The target is the probable L-asparaginase (ansA) of Deinococcus radiodurans.

Target sequence: MPASLPRLALIHTGGTIASRPSPDGRGLTPQTPPALPGLEGVQVSEHQPFNLPSPHVTPAHMQQLAHLIEQLAGGHDAVVVTHGTDTLEETAFFLHLCLPAGLPVVLTGSMRHAEEVSWDGPGNLLDAAQVALCPQTAGRGPLVVFGGDIFDARTVTKVHTSAVDAFGGYPGPIGRIDRTAAGPQVHYFARPEPRPTFRPVTLERRVEILYAYAGWQGEGYAGALERADGLVIAALGTGNLPPELLPLIAATDKPVVLATRTHAGPILPVYGYAGGGATLVEAGAIPASFLNAHKARLLLLVLLNLGASREDIRRVFTQGVF

Starting minibinder sequence: SKVTITLRVDSPEEARKILWEIIFLAYKYGAEVEFYIRNGKVTFWIRVNDPEEAERIAEEIKKLAEELGLKVEVEVREKE

Co-folded model of the target and the binder:
């Protein structure tokens, strides 16, 4: 290690952390990114591949970001990404799938903008930088840091629309950063796990999500299946659907992945009634394990773009190879 | 002490035949795996802590490649 100072790449992509109220009163608009609070003894480079509210971020943007991070890896010890909070968890998961674990990558954002009292941008940004530079962070892959909590990219989700403490997920954070008189302290509650790095060349495949509800008879299913190379269904409870879906799922060779519309918990295909999860899996549906619908969609998208067969896709989801 | 197994496959088309089996094999051993394409060839890097496991993985890869009729280069390097 020839350099005397750590090298941090700070990548801005947009969001509330980079927004302010417009003068005309129509809401928040993009502005220049926030400055990193003083971080002594660290060389910081700044990059902005795009400046978007997170609802405008697509998997193509996520792939662009992954390529930039790989380009920066040789010249940096860690990466921090600022991102709008509505799709931050999707970008984090995409990077988890598509970047090797060696270079620390920490994503964060803010729930408040710079003109609000007690806005959370500077604290989240400083915490993210300090976690990213912490030696114990190496080898864990991309992480989300928010409100002092450190989250695994596979499980983190935004659980509140407006609270400053908006991020959670099942089973919860994997670590924490706290500030002490002696400086920041980072604690991890879990060890890093090995996993594959997926490298799709293109993202041209299509994956659509359908949402189950009481009285759903499969409206929209046929059209979605026709347009898509695979489907995710946000199913009921542990992975159950109305009985009308069973023959529809049985009739296709395209992958149909069952996630849950429930806030937390894995798919458990144990019910044997028509449309119960056991019958759907027997008919060929793929349980999403603990992934929520939009993360299951990203995994399915990546696997389809790598040419995975339906059986390869089933093995990845059910064996947790991600 | 990490041991790296490097597997090179002549083309993306040939690599696709073995890709998922390499991913699942690596997972079975708790190994990290990544791959990239350079000059039309695909290189896999599989990293494990145990040199004996690395030799077993390398042997399983060679056997799998033979079963699939693939020409592959397999190298095992011990680091640290």
């Amino acid at each position: 290690m020839p350099a005397s100072l750590p090298r941090l790449a700070l990548i801005h992509t947009g969001g509330t952390i980079a927004s302010r109220p417009s003068p005309d009163g129509r809401g928040l608009t993009p502005q220049t990114p926030p400055a990193l609070p003083g971080l002594e003894g660290v060389q910081v480079s700044e990059h902005q591949p795009f400046n978007l509210p997170s609802p405008h971020v697509t998997p193509a943007h996520m792939q662009q970001l992954a390529h930039l991070i790989e380009q920066l890896a040789g010249g940096h010890d860690a990466v921090v990404v600022t991102h709008g909070t509505d799709t931050l968890e999707e970008t984090a998961f995409f990077l988890h799938l598509c970047l090797p674990a060696g270079l620390p990558v920490v994503l964060t954002g803010s729930m408040r903008h710079a003109e609000e009292v007690s806005w959370d941008g500077p604290g989240n940004l400083l915490d993210a930088a300090q976690v990213a530079l912490c030696p114990q962070t190496a080898g864990r892959g991309p992480l989300v840091v928010f409100g002092g909590d450190i989250f695994d990219a596979r499980t983190v989700t935004k659980v509140h629309t407006s609270a400053v403490d908006a991020f959670g997920g099942y089973p919860g954070p994997i670590g924490r950063i706290d500030r002490t008189a002696a400086g920041p302290q980072v604690h991890y509650f879990a060890r890093p796990e090995p996993r594959p790095t997926f490298r799709p060349v293109t993202l041209e495949r299509r994956v659509e999500i359908l949402y189950a509800y009481a009285g759903w008879q499969g409206e929209g299913y046929a059209g979605a299946l026709e347009r898509a190379d695979g489907l995710v269904i946000a199913a009921l409870g542990t992975g159950n659907l109305p009985p009308e879906l069973l023959p529809l799922i049985a009739a296709t060779d395209k992958p149909v992945v069952l996630a849950t519309r429930t806030h937390a918990g894995p798919i458990l295909p144990v019910y044997g009634y028509a449309g119960g999860g056991a019958t759907l899996v027997e008919a060929g549906a793929i349980p999403a394990s603990f992934l929520n619908a939009h993360k299951a969609r990203l995994l399915l998208l990546v696997l389809l773009n790598l040419g995975a067969s339906r059986e390869d896709i089933r093995r990845v989801f059910t064996q947790g190879v991600f | 002490s990490k041991v790296t197994i490097t597997l090179r496959v002549d083309s993306p088309e040939e690599a696709r035949k073995i890709l998922w089996e390499i991913i699942f094999l690596a997972y079975k051993y708790g190994a990290e795996v990544e791959f990239y394409i350079r000059n039309g060839k695909v290189t896999f890097w599989i990293r494990v802590n145990d040199p004996e496991e690395a030799e077993r993985i390398a042997e399983e890869i060679k056997k799998l490649a033979e079963e699939l009729g693939l020409k592959v280069e397999v190298e095992v390097r011990e680091k640290e």

Nothing here is measured; every structure and outcome is a computed prediction.

The first design makes the changes E21Y, I23L, G30V and Y36Q. On the binder's first helix, Glu21 forms a salt bridge with target Arg315, near the like-charged Asp312, and Ile23 rests on target Pro196. Binder Gly30 and Tyr36 graze target Pro194 and Arg199, respectively. Relative to the start, these changes make a far poorer predicted binder. No reliable binding arrangement emerges, so contacts cannot identify the cause. The start remains the working design.

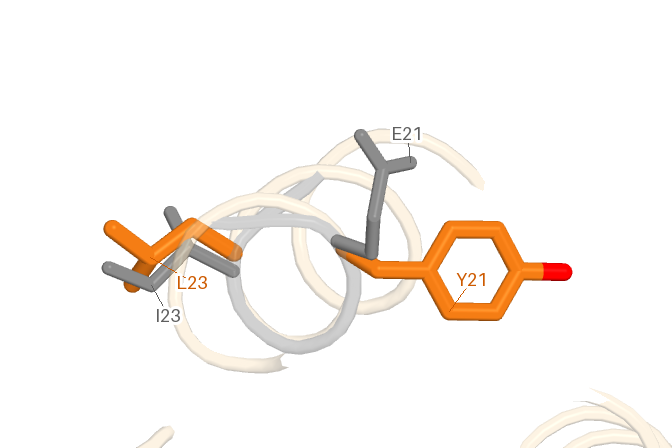
I23L and E21Y, with the old binder overlaid on the new pose, show old side chains in gray and new in orange, with no target residue (blue elsewhere) near enough to draw. The close-ups each come from a single predicted structure, whose polar contacts are dashed; the description keeps to bonds found in a majority of the models.

Next come V33I and T43V. Binder Val33, on the second strand, touches target Pro196 and pairs its backbone with target Thr197, while Thr43, on the third strand, has no lasting contact. The pair is predicted to reduce affinity and is dropped. Ile33 keeps both interactions and Val43 adds none, leaving the loss unexplained.

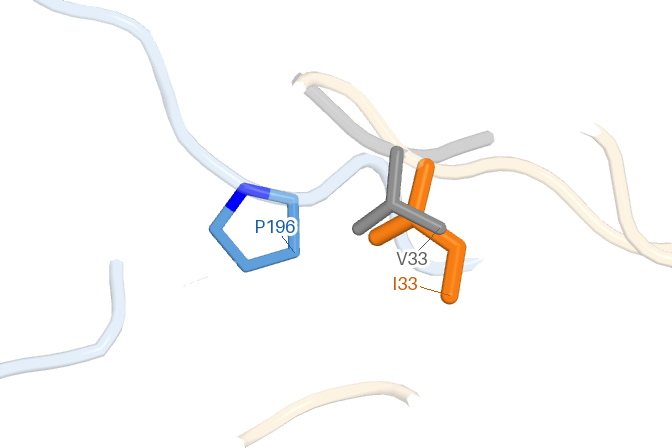
V33I is shown beside target Pro196.

F24D, Y27H and A31I are tried together. Binder Phe24 lies against target Asp312, Arg315, Val316 and Val321. Binder Tyr27 touches Val321 too and hydrogen-bonds to the backbone of target Gln319, while Ala31 brushes target Pro194. The computed verdict on binding is strongly unfavorable. No convincing complex forms, plausibly because aspartate removes a broad nonpolar ring and brings negative charge near target Asp312, though the other changes may contribute.

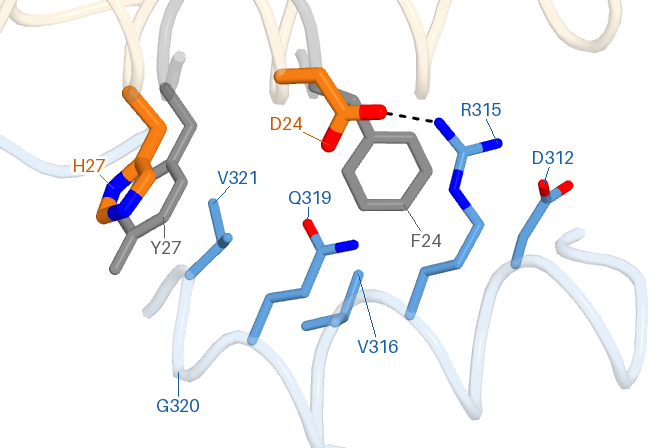
F24D and Y27H appear with target Asp312, Arg315, Val316, Gln319 and Val321.

K28R and E32I alter binder Lys28, a helix residue with no steady partner, and Glu32, a strand residue lying against target Pro194. Compared with the working design, the result is expected to bind far more weakly. Its placement is too uncertain to reveal why.

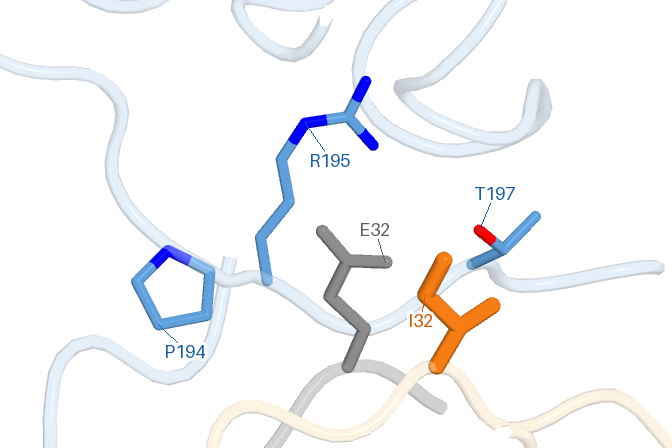
E32I is shown with target Pro194, Arg195 and Thr197.

L19A and I37L replace binder Leu19 and Ile37, which only skim target Leu306 and Val201, respectively. Modelled affinity falls sharply, and no dependable pose is found. Such light contacts hardly explain this; the side chains may instead support the binder's own fold.

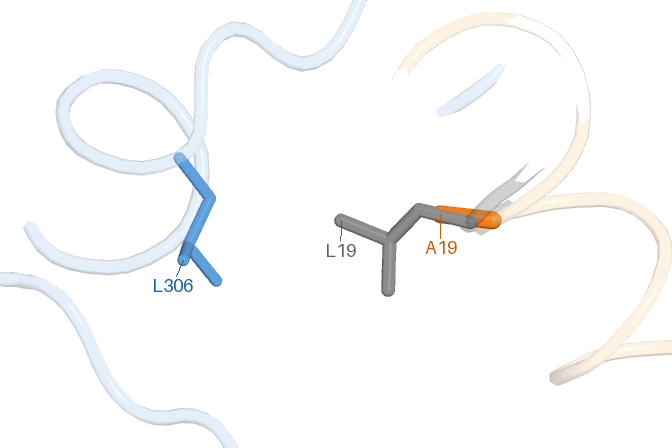
L19A appears next to target Leu306.

The next design combines L7F, Y27W, T43V and R47Y. Of the binder residues replaced, only Tyr27 steadily engages the target, at Gln319 and Val321. The predicted effect on binding is favorable, and this becomes the working design. Trp27 gives up the hydrogen bond but spreads across target Arg195, Pro196, Gly320 and Val321, while binder Phe35 loses a backbone hydrogen bond to target Arg199. The larger ring probably helps by bridging two target loops, although its effect is not isolated.

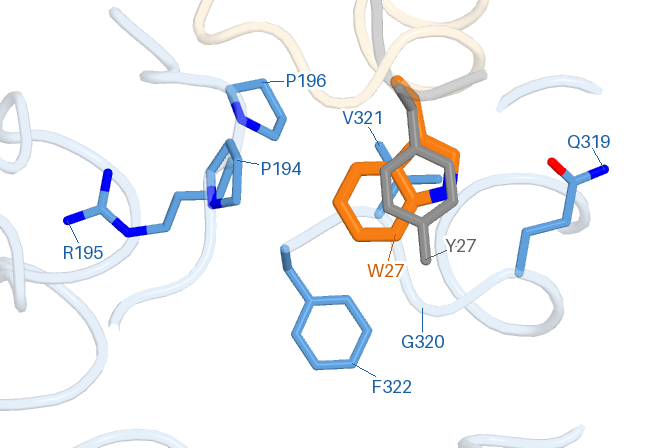
Y27W is shown among target residues including Arg195, Pro196, Gln319, Gly320 and Val321.

V43T and Y47R restore two starting residues, and N49W alters a binder loop. None of these positions has a steady target contact. Against the working design, this is a much poorer predicted binder. It finds no reliable pose, and the contacts offer no explanation.

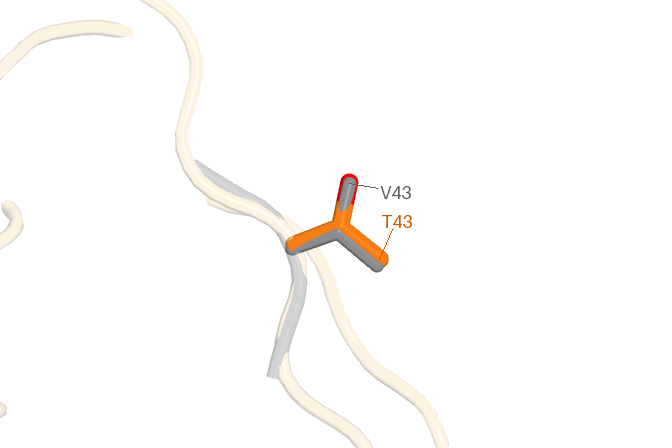
V43T is shown with the old binder overlaid on the new pose and no target residue in range.

F24E and E32S replace the binder's ring over target Asp312, Arg315, Val316 and Val321, along with its contact to target Pro194. Together they greatly reduce predicted affinity, leaving no well-defined complex. Both designs with an acid at binder position 24 fare badly, suggesting that this patch prefers a nonpolar partner, though neither tests that alone.

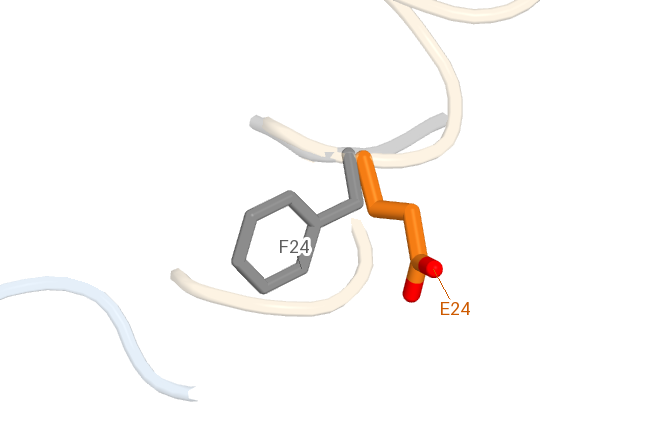
F24E is shown with the old binder superimposed on the new pose and no target residue nearby.

E32Q and Y47R follow. Binder Glu32 touches target Pro194, whereas Tyr47 has no steady partner. The computed call on binding is slightly favorable, and both changes are carried forward. Gln32 keeps the proline contact, Arg47 gains none, and binder Ile23 now reaches target Phe198. That added nonpolar packing may explain the small gain, but cannot be assigned to either change.

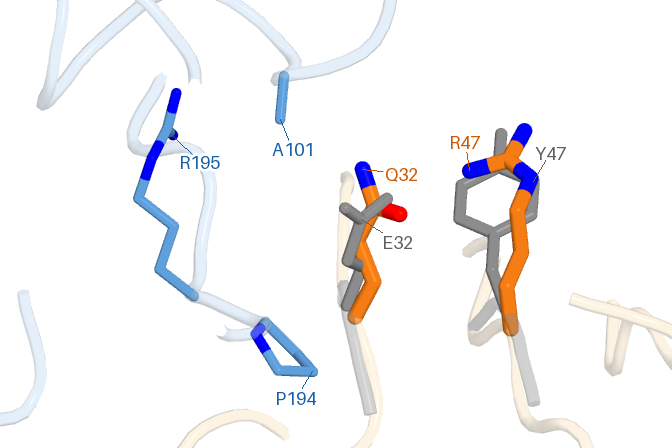
E32Q and Y47R are shown with target Ala101, Pro194 and Arg195.

L19W and F35W enlarge two binder side chains. Leu19 grazes target Leu306, while Phe35 sits against target Phe198, Arg199 and Leu306, its backbone hydrogen bond to Arg199 now restored. The changes make a poorer predicted binder and are set aside. The binder adopts a different pose, with Trp19 on target Ala35 and Trp35 against target Leu36, Val44 and Glu46, hydrogen-bonding to the latter two. Perhaps the original site cannot accommodate the added bulk.

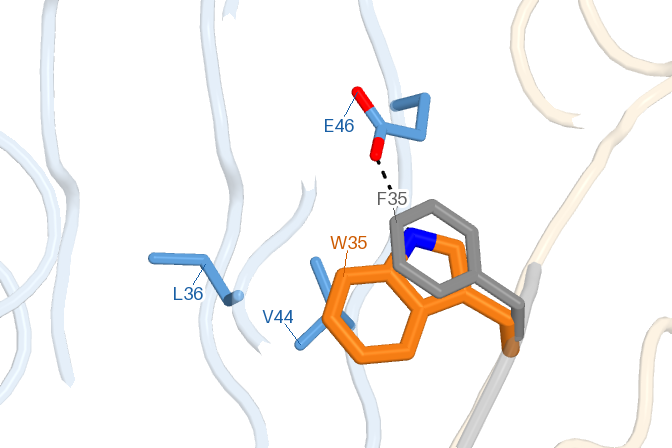
F35W appears with target Leu36, Val44 and Glu46, with the old binder overlaid on the new pose.

Now consider K17R, Q32E and V42L. Binder Gln32 contacts target Pro194; Lys17 and Val42 have no lasting target partners. The variant is predicted to be about neutral for affinity and is not kept. Binder Arg16 gains a salt bridge to target Asp312, plus packing and a hydrogen bond to the backbone of target Gly307. However, Glu32 only brushes the target, and binder Glu21, Ile23 and Trp27 lose their respective contacts with target Arg315, Phe198 and Pro196. Gains and losses appear to cancel.

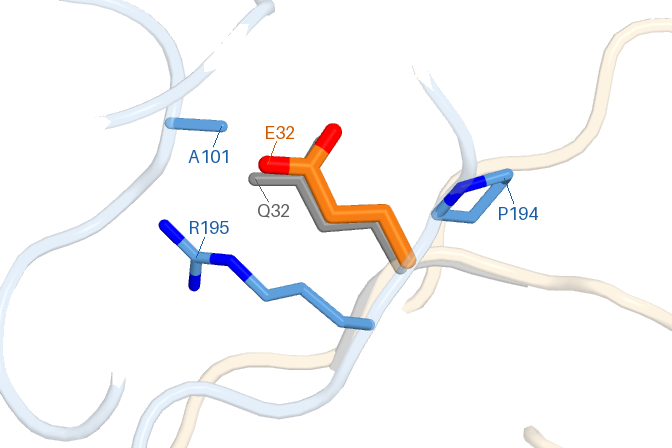
Q32E is shown near target Ala101, Pro194 and Arg195.

W20L, W27S and V33W come next. Binder Trp20 nestles among target Phe198, Leu303, Leu306, Ala308, Asp312 and Val316. Binder Trp27 covers target Pro196, Gly320 and Val321, and Val33 meets target Pro196 and Thr197. The prediction for binding is strongly unfavorable, with no credible pose. Shrinking both tryptophans probably removes much nonpolar packing, and bulk at position 33 may disturb the backbone pairing.

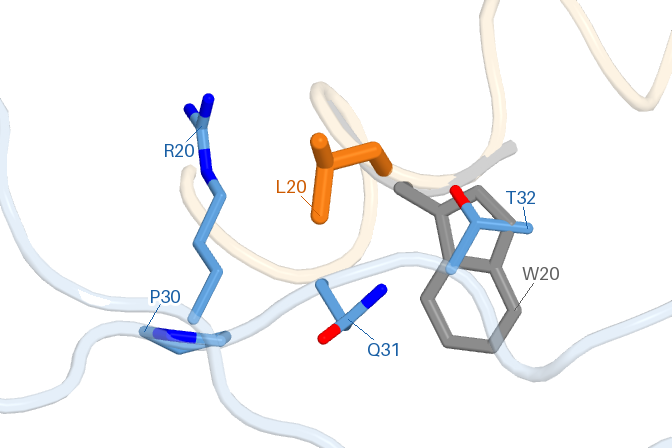
W20L appears with target Arg20, Pro30, Gln31 and Thr32, with the old binder overlaid on the new pose.

Another design joins Q32E, V42I and V43T. Binder Gln32 rests on target Pro194, and neither third-strand valine steadily contacts the target. The changes make a better predicted binder, which becomes the working design. Glu32 retains the proline contact, and binder Arg16 and Leu19 settle against target Gly307 and Leu306, respectively. Binder Glu21 loses its salt bridge, and Tyr36 its hydrogen bond and packing with target Arg199. Ile42 and Thr43 still lack target partners, so any benefit from them is presumably indirect. With V43T and Y47R both now accepted, N49W looks the likeliest cause of that earlier trio's loss.

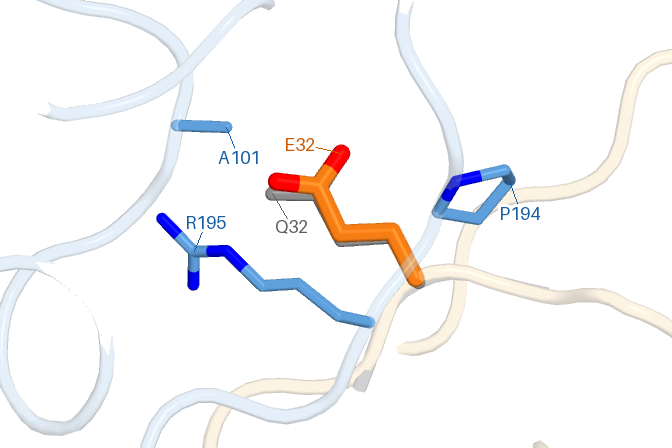
Q32E is drawn beside target Ala101, Pro194 and Arg195.

F35T alone replaces the binder ring lying against target Phe198, Arg199 and Leu306. The change lowers predicted affinity and is discarded. Thr35 keeps the backbone hydrogen bond to Arg199 but loses the packing, and binder Glu34 loses its salt bridge to that arginine. New hydrogen bonds from binder Val33 to target Arg195 and from binder Tyr36 to target Arg199 apparently cannot make up the difference.

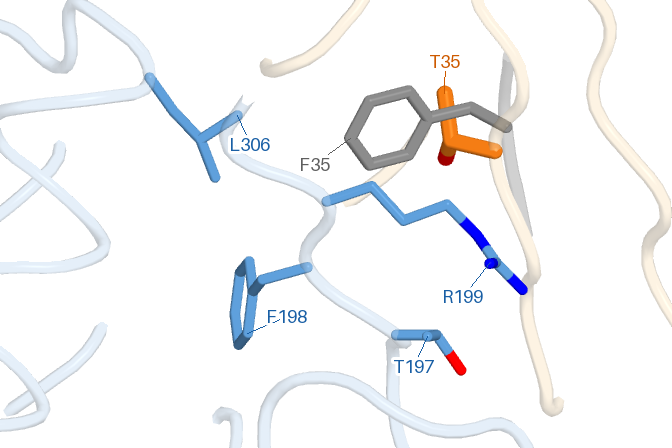
F35T is shown with target Thr197, Phe198, Arg199 and Leu306.

The best design overall is therefore the one produced by Q32E, V42I and V43T. After the reversions, it differs from the start only by L7F, Y27W and V42I. It is predicted to bind far better than the start, with moderate confidence in the modelled interface.

Final sequence: SKVTITFRVDSPEEARKILWEIIFLAWKYGAEVEFYIRNGKITFWIRVNDPEEAERIAEEIKKLAEELGLKVEVEVREKE

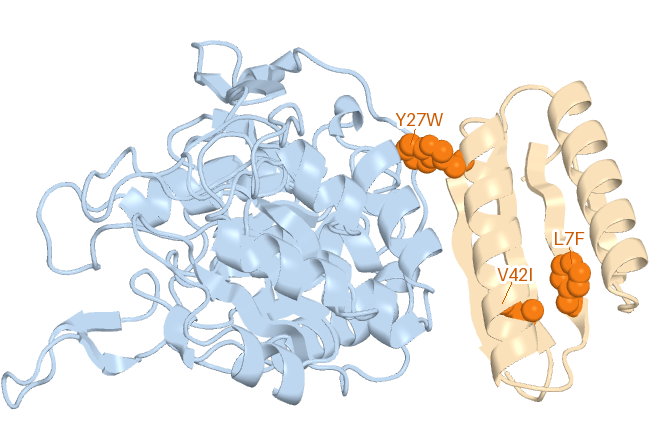
The final complex shows the target in pale blue and the binder in pale orange, with side chains that differ from the start as orange spheres.

The predictions favor a binder that presents an aromatic helix face beside a pairing strand. On the helix, Trp20 covers the nonpolar patch around target Phe198, Leu303 and Leu306, Phe24 lies over target Val316 and Val321, and Trp27 spans target Pro196 and Val321. Aliphatic Leu19 and Ile23, along with Arg16, extend the binder's packing. On the strand, the predictions favor a compact Val33 paired with target Thr197, an acidic Glu34 facing target Arg199, and phenylalanine at position 35, the only residue tested by a single change. Glutamate or glutamine at binder position 32 suits target Pro194.

The predictions disfavor threonine at binder position 35. With less certainty, because the changes come in groups, they also argue against acids at 24, smaller side chains at 20 and 27, and extra bulk at 19, 33, 35 or 49.